A binder at this site on an Smr domain-containing protein from Acidobacteriota had to satisfy mixed chemistry: strands offering backbone hydrogen bonds and nonpolar side chains, flanked by helices carrying polar and charged groups. The binder was a nanobody (VHH), numbered sequentially along its chain, as was the target. All structures and binding effects described here were computed, and none was measured.

Target sequence: MSLTIKTVNLKSDMPSVEEALQRLARELAIARKENVTLLKIIHGYGSTGAGGDIRIAVQRRLHDQIQEGQVRGCIFGENWSKTDDTTWRLLQAHSELKSDPHLGRRNQGITVVLL

Starting nanobody: QVQLVESGGGLVQPGGSLRLSCAASGIDVSKSLVGWYRQAPGKQRELVARSIDSRSANYADSVKGRFTISRDNDKSTVYLQMNSLKPEDTAVYYCNIQPMLGLIVLEGGSWGQGTQVTVSS

Backbone model:
């Protein structure tokens, strides 16, 4: 399966949590129409430290989307590395991801979404 | 080989309750997306409930508040508690279990043979 990868930034223009979630919904809808298979979401780690409000809200919404059947899954950025079992198995299935510049950085400000 | 066997269906009066069970083998229920679907005669199979874990589930609007999906990982069994049953709940109920890796749904899910639920006065 070939991958179509897109990156979107939800934190640009300093949005509220509600505005970020609205942008997430729009970007997911666009990504599905464009047949994107892997969507990298930049949501920020939060200037407040351990998990900014946008990060938390986005990750909770994505969890709900999996249960609703709207996304196949996600990998949180701190787990986007070869030492993570989920990421490792994805890399075995899609070796082109081994060159992704975010891989191995354990960047809590992103989430990788499989559509 | 994954095998799913549903049980617990039957004939019940409106307002009654049933608990469906889905015994699973060949798959780790604790690391799976579990679900119940139903199909009435002449209709398409429709989602009833799906859950990644015991803390949350997605329910069809027609069953919210009346049905509860649950699992017992030690017994490799998924349940559907059905309360306040109505004639429109009459259908064959199917269990579906899809393996997961972390928060990624994998291919290779399986369906059971179904169990009949009939709600009639």
């Amino acid at each position: 399966m070939s991958l179509t990868i897109k990156t979107v930034n939800l934190k640009s223009d300093m949005p509220s949590v509600e505005e970020a979630l609205q942008r997430l919904a729009r970007e997911l809808a666009i990504a599905r129409k464009e047949n994107v298979t892997l969507l990298k979401i930049i949501h920020g780690y939060g200037s407040t430290g351990a998990g900014g409000d946008i990060r938390i809200a986005v990750q909770r919404r994505l969890h709900d989307q999996i249960q609703e059947g709207q996304v196949r899954g996600c990998i949180f950025g701190e787990n986007w590395s070869k030492t993570d079992d989920t990421t490792w198995r994805l890399l075995q299935a899609h070796s082109e991801l081994k060159s992704d510049p975010h891989l191995g950085r354990r960047n809590q400000g992103i989430t990788v979404v499989l559509l | 080989q994954v095998q799913l066997v549903e049980s617990g269906g039957g004939l019940v009066q409106p307002g009654g309750s049933l608990r469906l069970s889905c015994a699973a083998s060949g798959i780790d229920v604790s690391k799976s997306l579990v679900g119940w679907y139903r199909q009435a005669p002449g209709k398409q199979r429709e989602l009833v409930a799906r859950s990644i874990d015991s803390r949350s589930a997605n329910y069809a609007d027609s069953v919210k508040g009346r049905f509860t999906i649950s699992r017992d990982n030690d017994k490799s069994t998924v349940y559907l508690q059905m309360n306040s049953l109505k004639p429109e709940d009459t259908a064959v109920y199917y269990c579906n279990i899809q393996p997961m890796l972390g928060l990624i749904v994998l291919e290779g899910g399986s369906w059971g043979q179904g169990t009949q639920v009939t709600v009639s006065s």

In the starting model, nanobody CDR2 met a target helix through I52, S56 and N58. In CDR3, L103 and V105 formed backbone hydrogen bonds with the target strand at C74 and R72, while L101 and I104 added side-chain packing. Each variant was built on the current lead, initially this design, and compared with it.

The first variant combined the CDR3 swaps G102A and L103F. G102 had grazed target T86, while L103 had bonded to the backbone of target C74 and packed against C74 and F76. The pair ranked far worse, and no reliable binding pose emerged. Either the loss of glycine's flexibility or the rigid aromatic ring may have disturbed the loop.

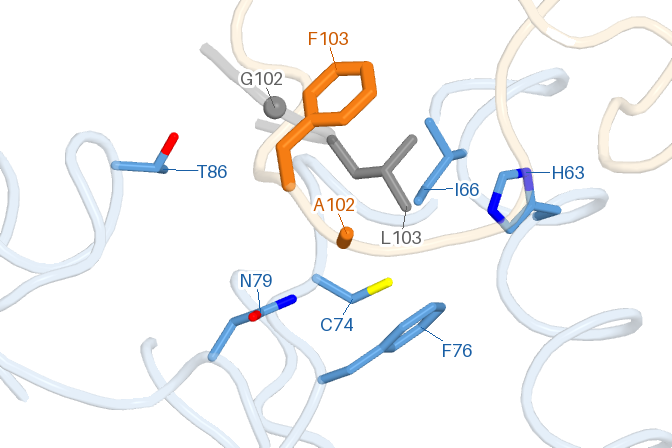
G102A and L103F near target H63, I66, C74, F76, N79 and T86, with old side chains gray, new ones orange and target residues blue. In every panel, a dashed line is a polar contact in that particular model; the description keeps to bonds found in a majority of the models.

R50M changed a CDR2 arginine that lay in faint contact with target I66, Q67, E68 and G69. The swap was predicted to be strongly deleterious, leaving the nanobody without a dependable placement. Methionine lacks the positive charge, which may have complemented the acidic E68.

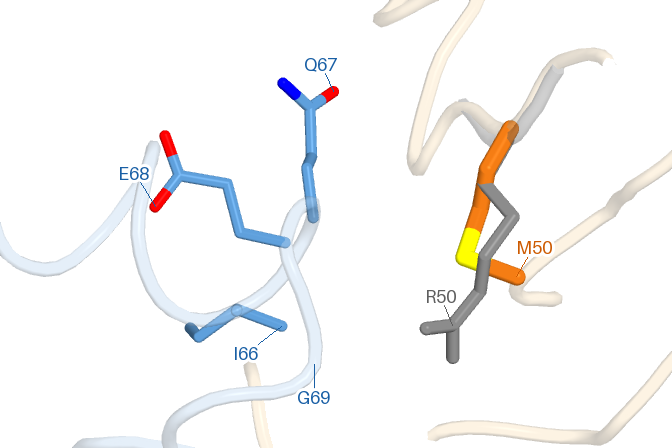
R50M, overlaid on the earlier pose, with target I66, Q67, E68 and G69.

I52Y was paired with L103P. I52 had packed against target H63, I66 and Q67, with a backbone hydrogen bond to Q67, and L103 had paired with the target strand. This variant ranked far worse and could not be docked with confidence. Proline has no backbone NH to donate to a strand partner, although crowding by the tyrosine could also have contributed.

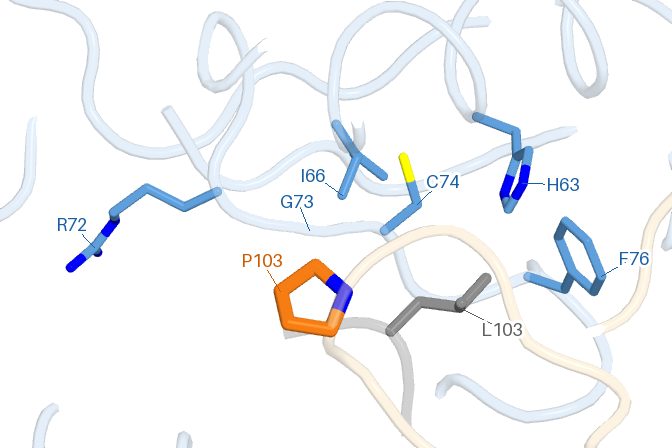
L103P with target H63, I66, R72, G73, C74 and F76.

V29I added a methylene group to a CDR1 residue with no persistent target contact. It was predicted to be beneficial and became the current lead. I29 likewise stayed clear of the target, so the contacts did not explain the gain; better packing within the nanobody was one possibility.

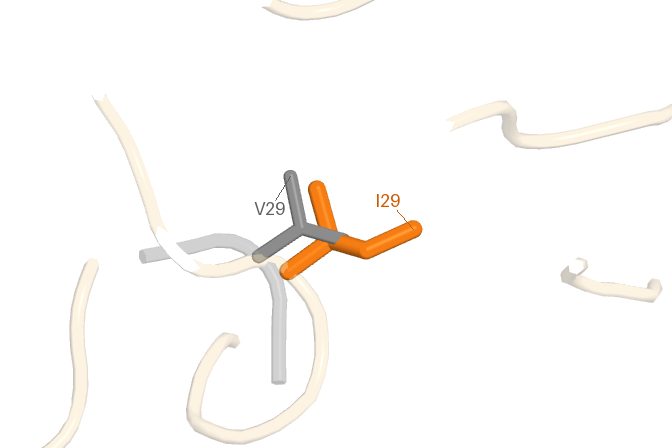
V29I, with no target residue near enough to be drawn.

S51M and G102N enlarged small residues that had only brushed the target, at Q67 and T86 respectively. Together they ranked far worse, and the complex was poorly defined. Either side chain might have distorted a loop immediately beside a packing residue, I52 or L103.

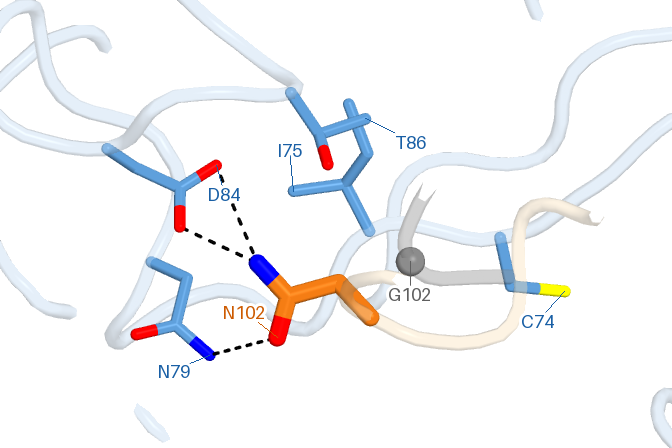
G102N with target C74, I75, N79, D84 and T86.

S51D placed a carboxylate at the same marginal contact with Q67, and the accompanying L101V shortened a leucine that had rested against target T86 and R89. The combination was predicted to be highly deleterious, with no credible pose. The charge may have been poorly accommodated, or valine may have fallen short of the helix.

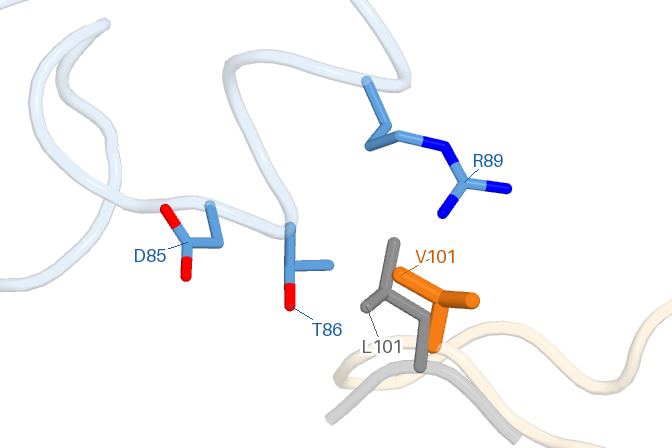
L101V, overlaid on the earlier pose, with target D85, T86 and R89.

I104R replaced the CDR3 isoleucine that had nestled against target G73, I75, T86 and L114. On its own, this swap ranked far worse and left the binding mode unresolved. Burying a charge against this largely nonpolar patch was probably costly.

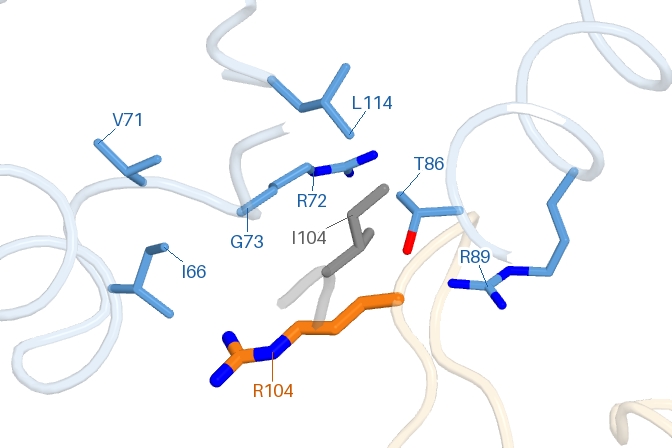
I104R with target I66, V71, R72, G73, T86, R89 and L114.

A57G and G102E altered residues in light contact with target Q67 and T86, respectively. A large deleterious effect was predicted, and no orientation was well supported. Glycine could have loosened CDR2, while glutamate could have restricted CDR3 or been repelled by nearby target acids such as D85.

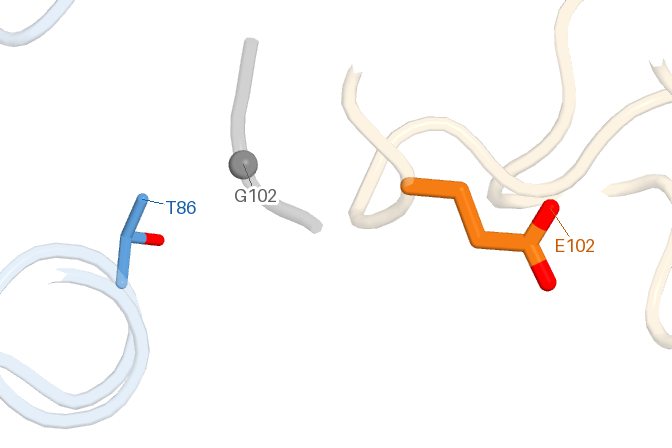
G102E, overlaid on the earlier pose, with target T86.

L33V shortened a CDR1 side chain that had made no lasting contact with the target. The variant ranked far worse, with no trustworthy complex. Direct contacts offered no explanation, though L33 may have supported the neighboring binding loops.

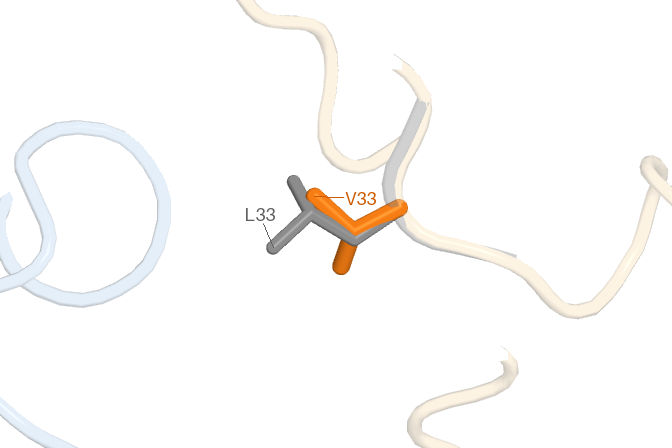
L33V, overlaid on the earlier pose, with no target residue within drawing range.

N58L removed the amide of a CDR2 residue packed against target Q67 and E68, while G102L added bulk at the slight contact with T86. The pair was predicted to be strongly deleterious, and the placement became uncertain. Every replacement of G102 had now accompanied a large loss, suggesting that the loop needed glycine, but none had been tested alone.

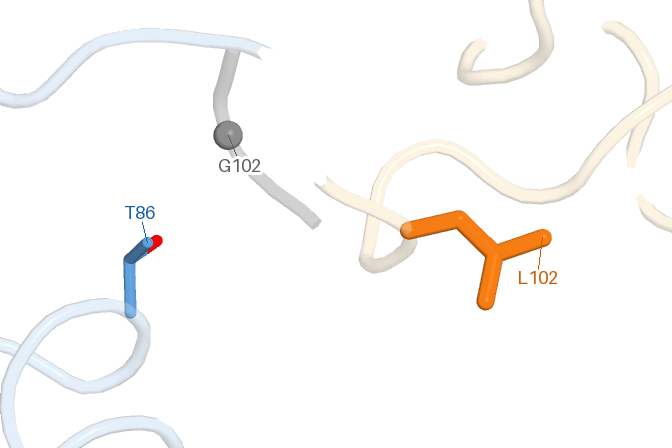
G102L, overlaid on the earlier pose, with target T86.

L101A and V105Y changed both ends of the CDR3 contact segment, where L101 had lain against target T86 and R89 and V105 had bonded to the backbone of R72. The variant ranked far worse and yielded no convincing pose. Alanine would have given up most of the leucine's packing, and tyrosine may have fitted the strand pairing less well than valine.

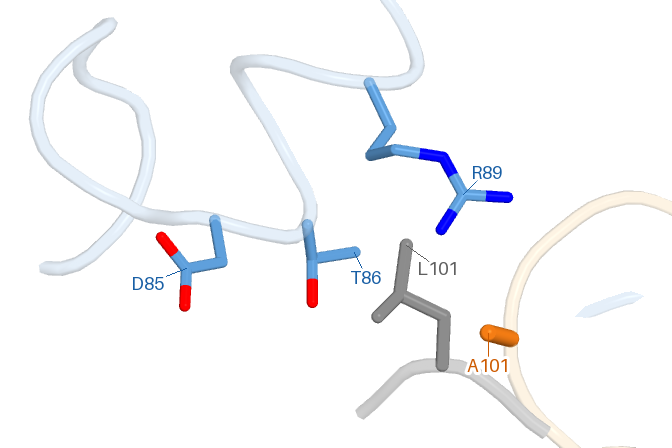
L101A, overlaid on the earlier pose, with target D85, T86 and R89.

S56Y enlarged the CDR2 serine that had hydrogen-bonded to target Q67. This swap was predicted to be deleterious. Y56 packed against target H63 and the bond to Q67 disappeared, suggesting that the ring contact did not repay the loss of a short, well-placed hydroxyl.

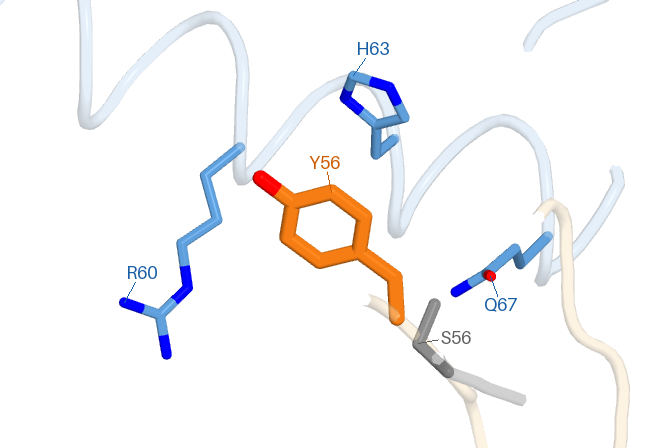
S56Y with target R60, H63 and Q67.

L103W put an indole in place of the leucine that had packed against target C74 and F76. It ranked worse than the current lead. W103 kept those contacts and the backbone bond to C74, and also reached target H63 and I66. The position could therefore hold a large ring, but the wider contact brought no advantage, perhaps because the fit was strained.

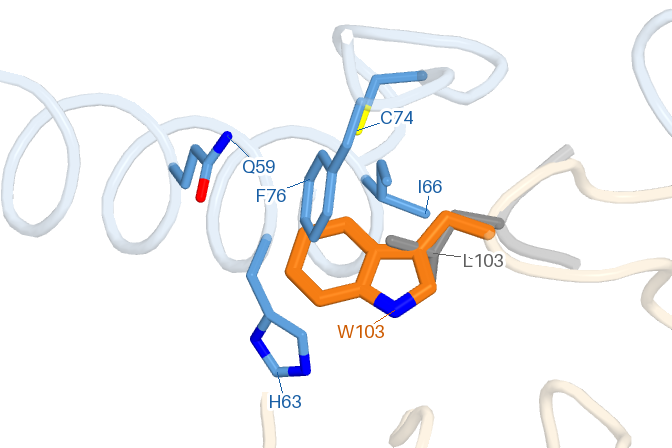
L103W with target Q59, H63, I66, C74 and F76.

L101S and V105D made two aliphatic CDR3 residues polar, one at the contact with target T86 and R89 and the other at the backbone bond to R72. The pair was predicted to be severely deleterious, and no pose could be assigned reliably. Serine offered little nonpolar surface, and aspartate favors strand geometry much less than valine does, so either could have been responsible.

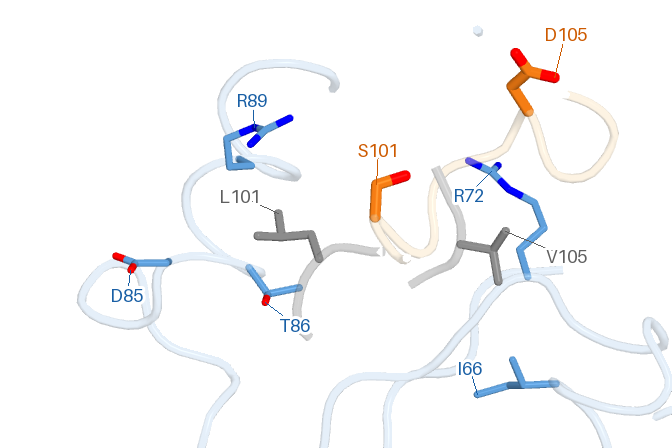
L101S and V105D, overlaid on the earlier pose, with target I66, R72, D85, T86 and R89.

R55G and N58Y both lay in CDR2, where R55 had no sustained target contact and N58 had packed against target Q67 and E68. This variant ranked far better and became the current lead. G55 remained out of contact, while Y58 met the same target residues as the asparagine had. The ring may have covered their side chains more fully while retaining a polar tip, and glycine may have eased the loop's turn, but neither contribution was isolated.

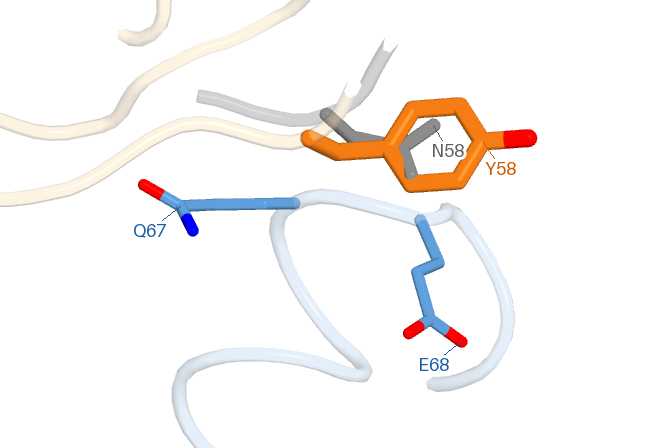
N58Y with target Q67 and E68.

Y58G removed that ring from target Q67 and E68, and L103I moved the side-chain branch point of the residue paired with C74 and packed against F76. The variant ranked far worse, and its binding geometry was indeterminate. Lost packing at position 58 was a plausible cause, although branching next to the backbone at 103 might also have hurt.

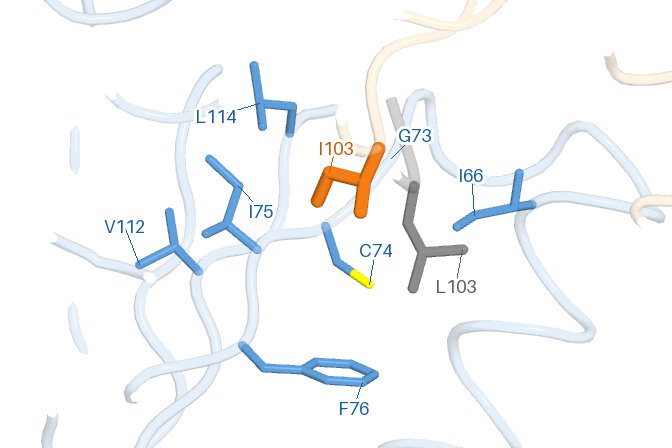
L103I, overlaid on the earlier pose, with target I66, G73, C74, I75, F76, V112 and L114.

The best design overall carried V29I, R55G and N58Y. It ranked far better than the start, and its interface was predicted with moderate confidence.

Final nanobody: QVQLVESGGGLVQPGGSLRLSCAASGIDISKSLVGWYRQAPGKQRELVARSIDSGSAYYADSVKGRFTISRDNDKSTVYLQMNSLKPEDTAVYYCNIQPMLGLIVLEGGSWGQGTQVTVSS

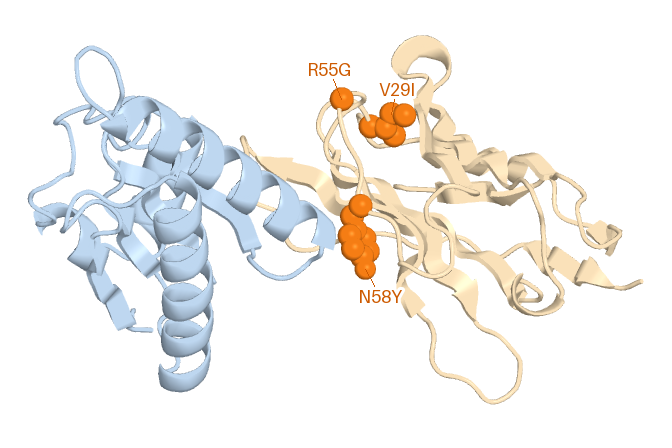
The final complex, with the target pale blue, the nanobody pale orange and side chains that differ from the start shown as orange spheres.

For this target, the predictions favored an aliphatic CDR3 segment paired backbone to backbone with target R72 and C74. Nanobody I104 covered the patch at target G73, C74, I75, T86 and L114, where arginine was strongly disfavored, and leucine at 103 suited C74 and F76 better than tryptophan. L101 against target T86 and R89, G102 and V105 appeared best retained, although that evidence came only from paired swaps.

Along the target's H63 to E68 helix, the preferred designs kept nonpolar I52 and the small hydroxyl of S56 for hydrogen bonding to Q67, with tyrosine at 58 over Q67 and E68 alongside glycine at 55. Away from the main contacts, the models favored isoleucine at 29 and retention of L33 and R50. They argued against charge at 104, bulky rings at 56 or 103, and treating a residue as free to change simply because it made little contact with the target.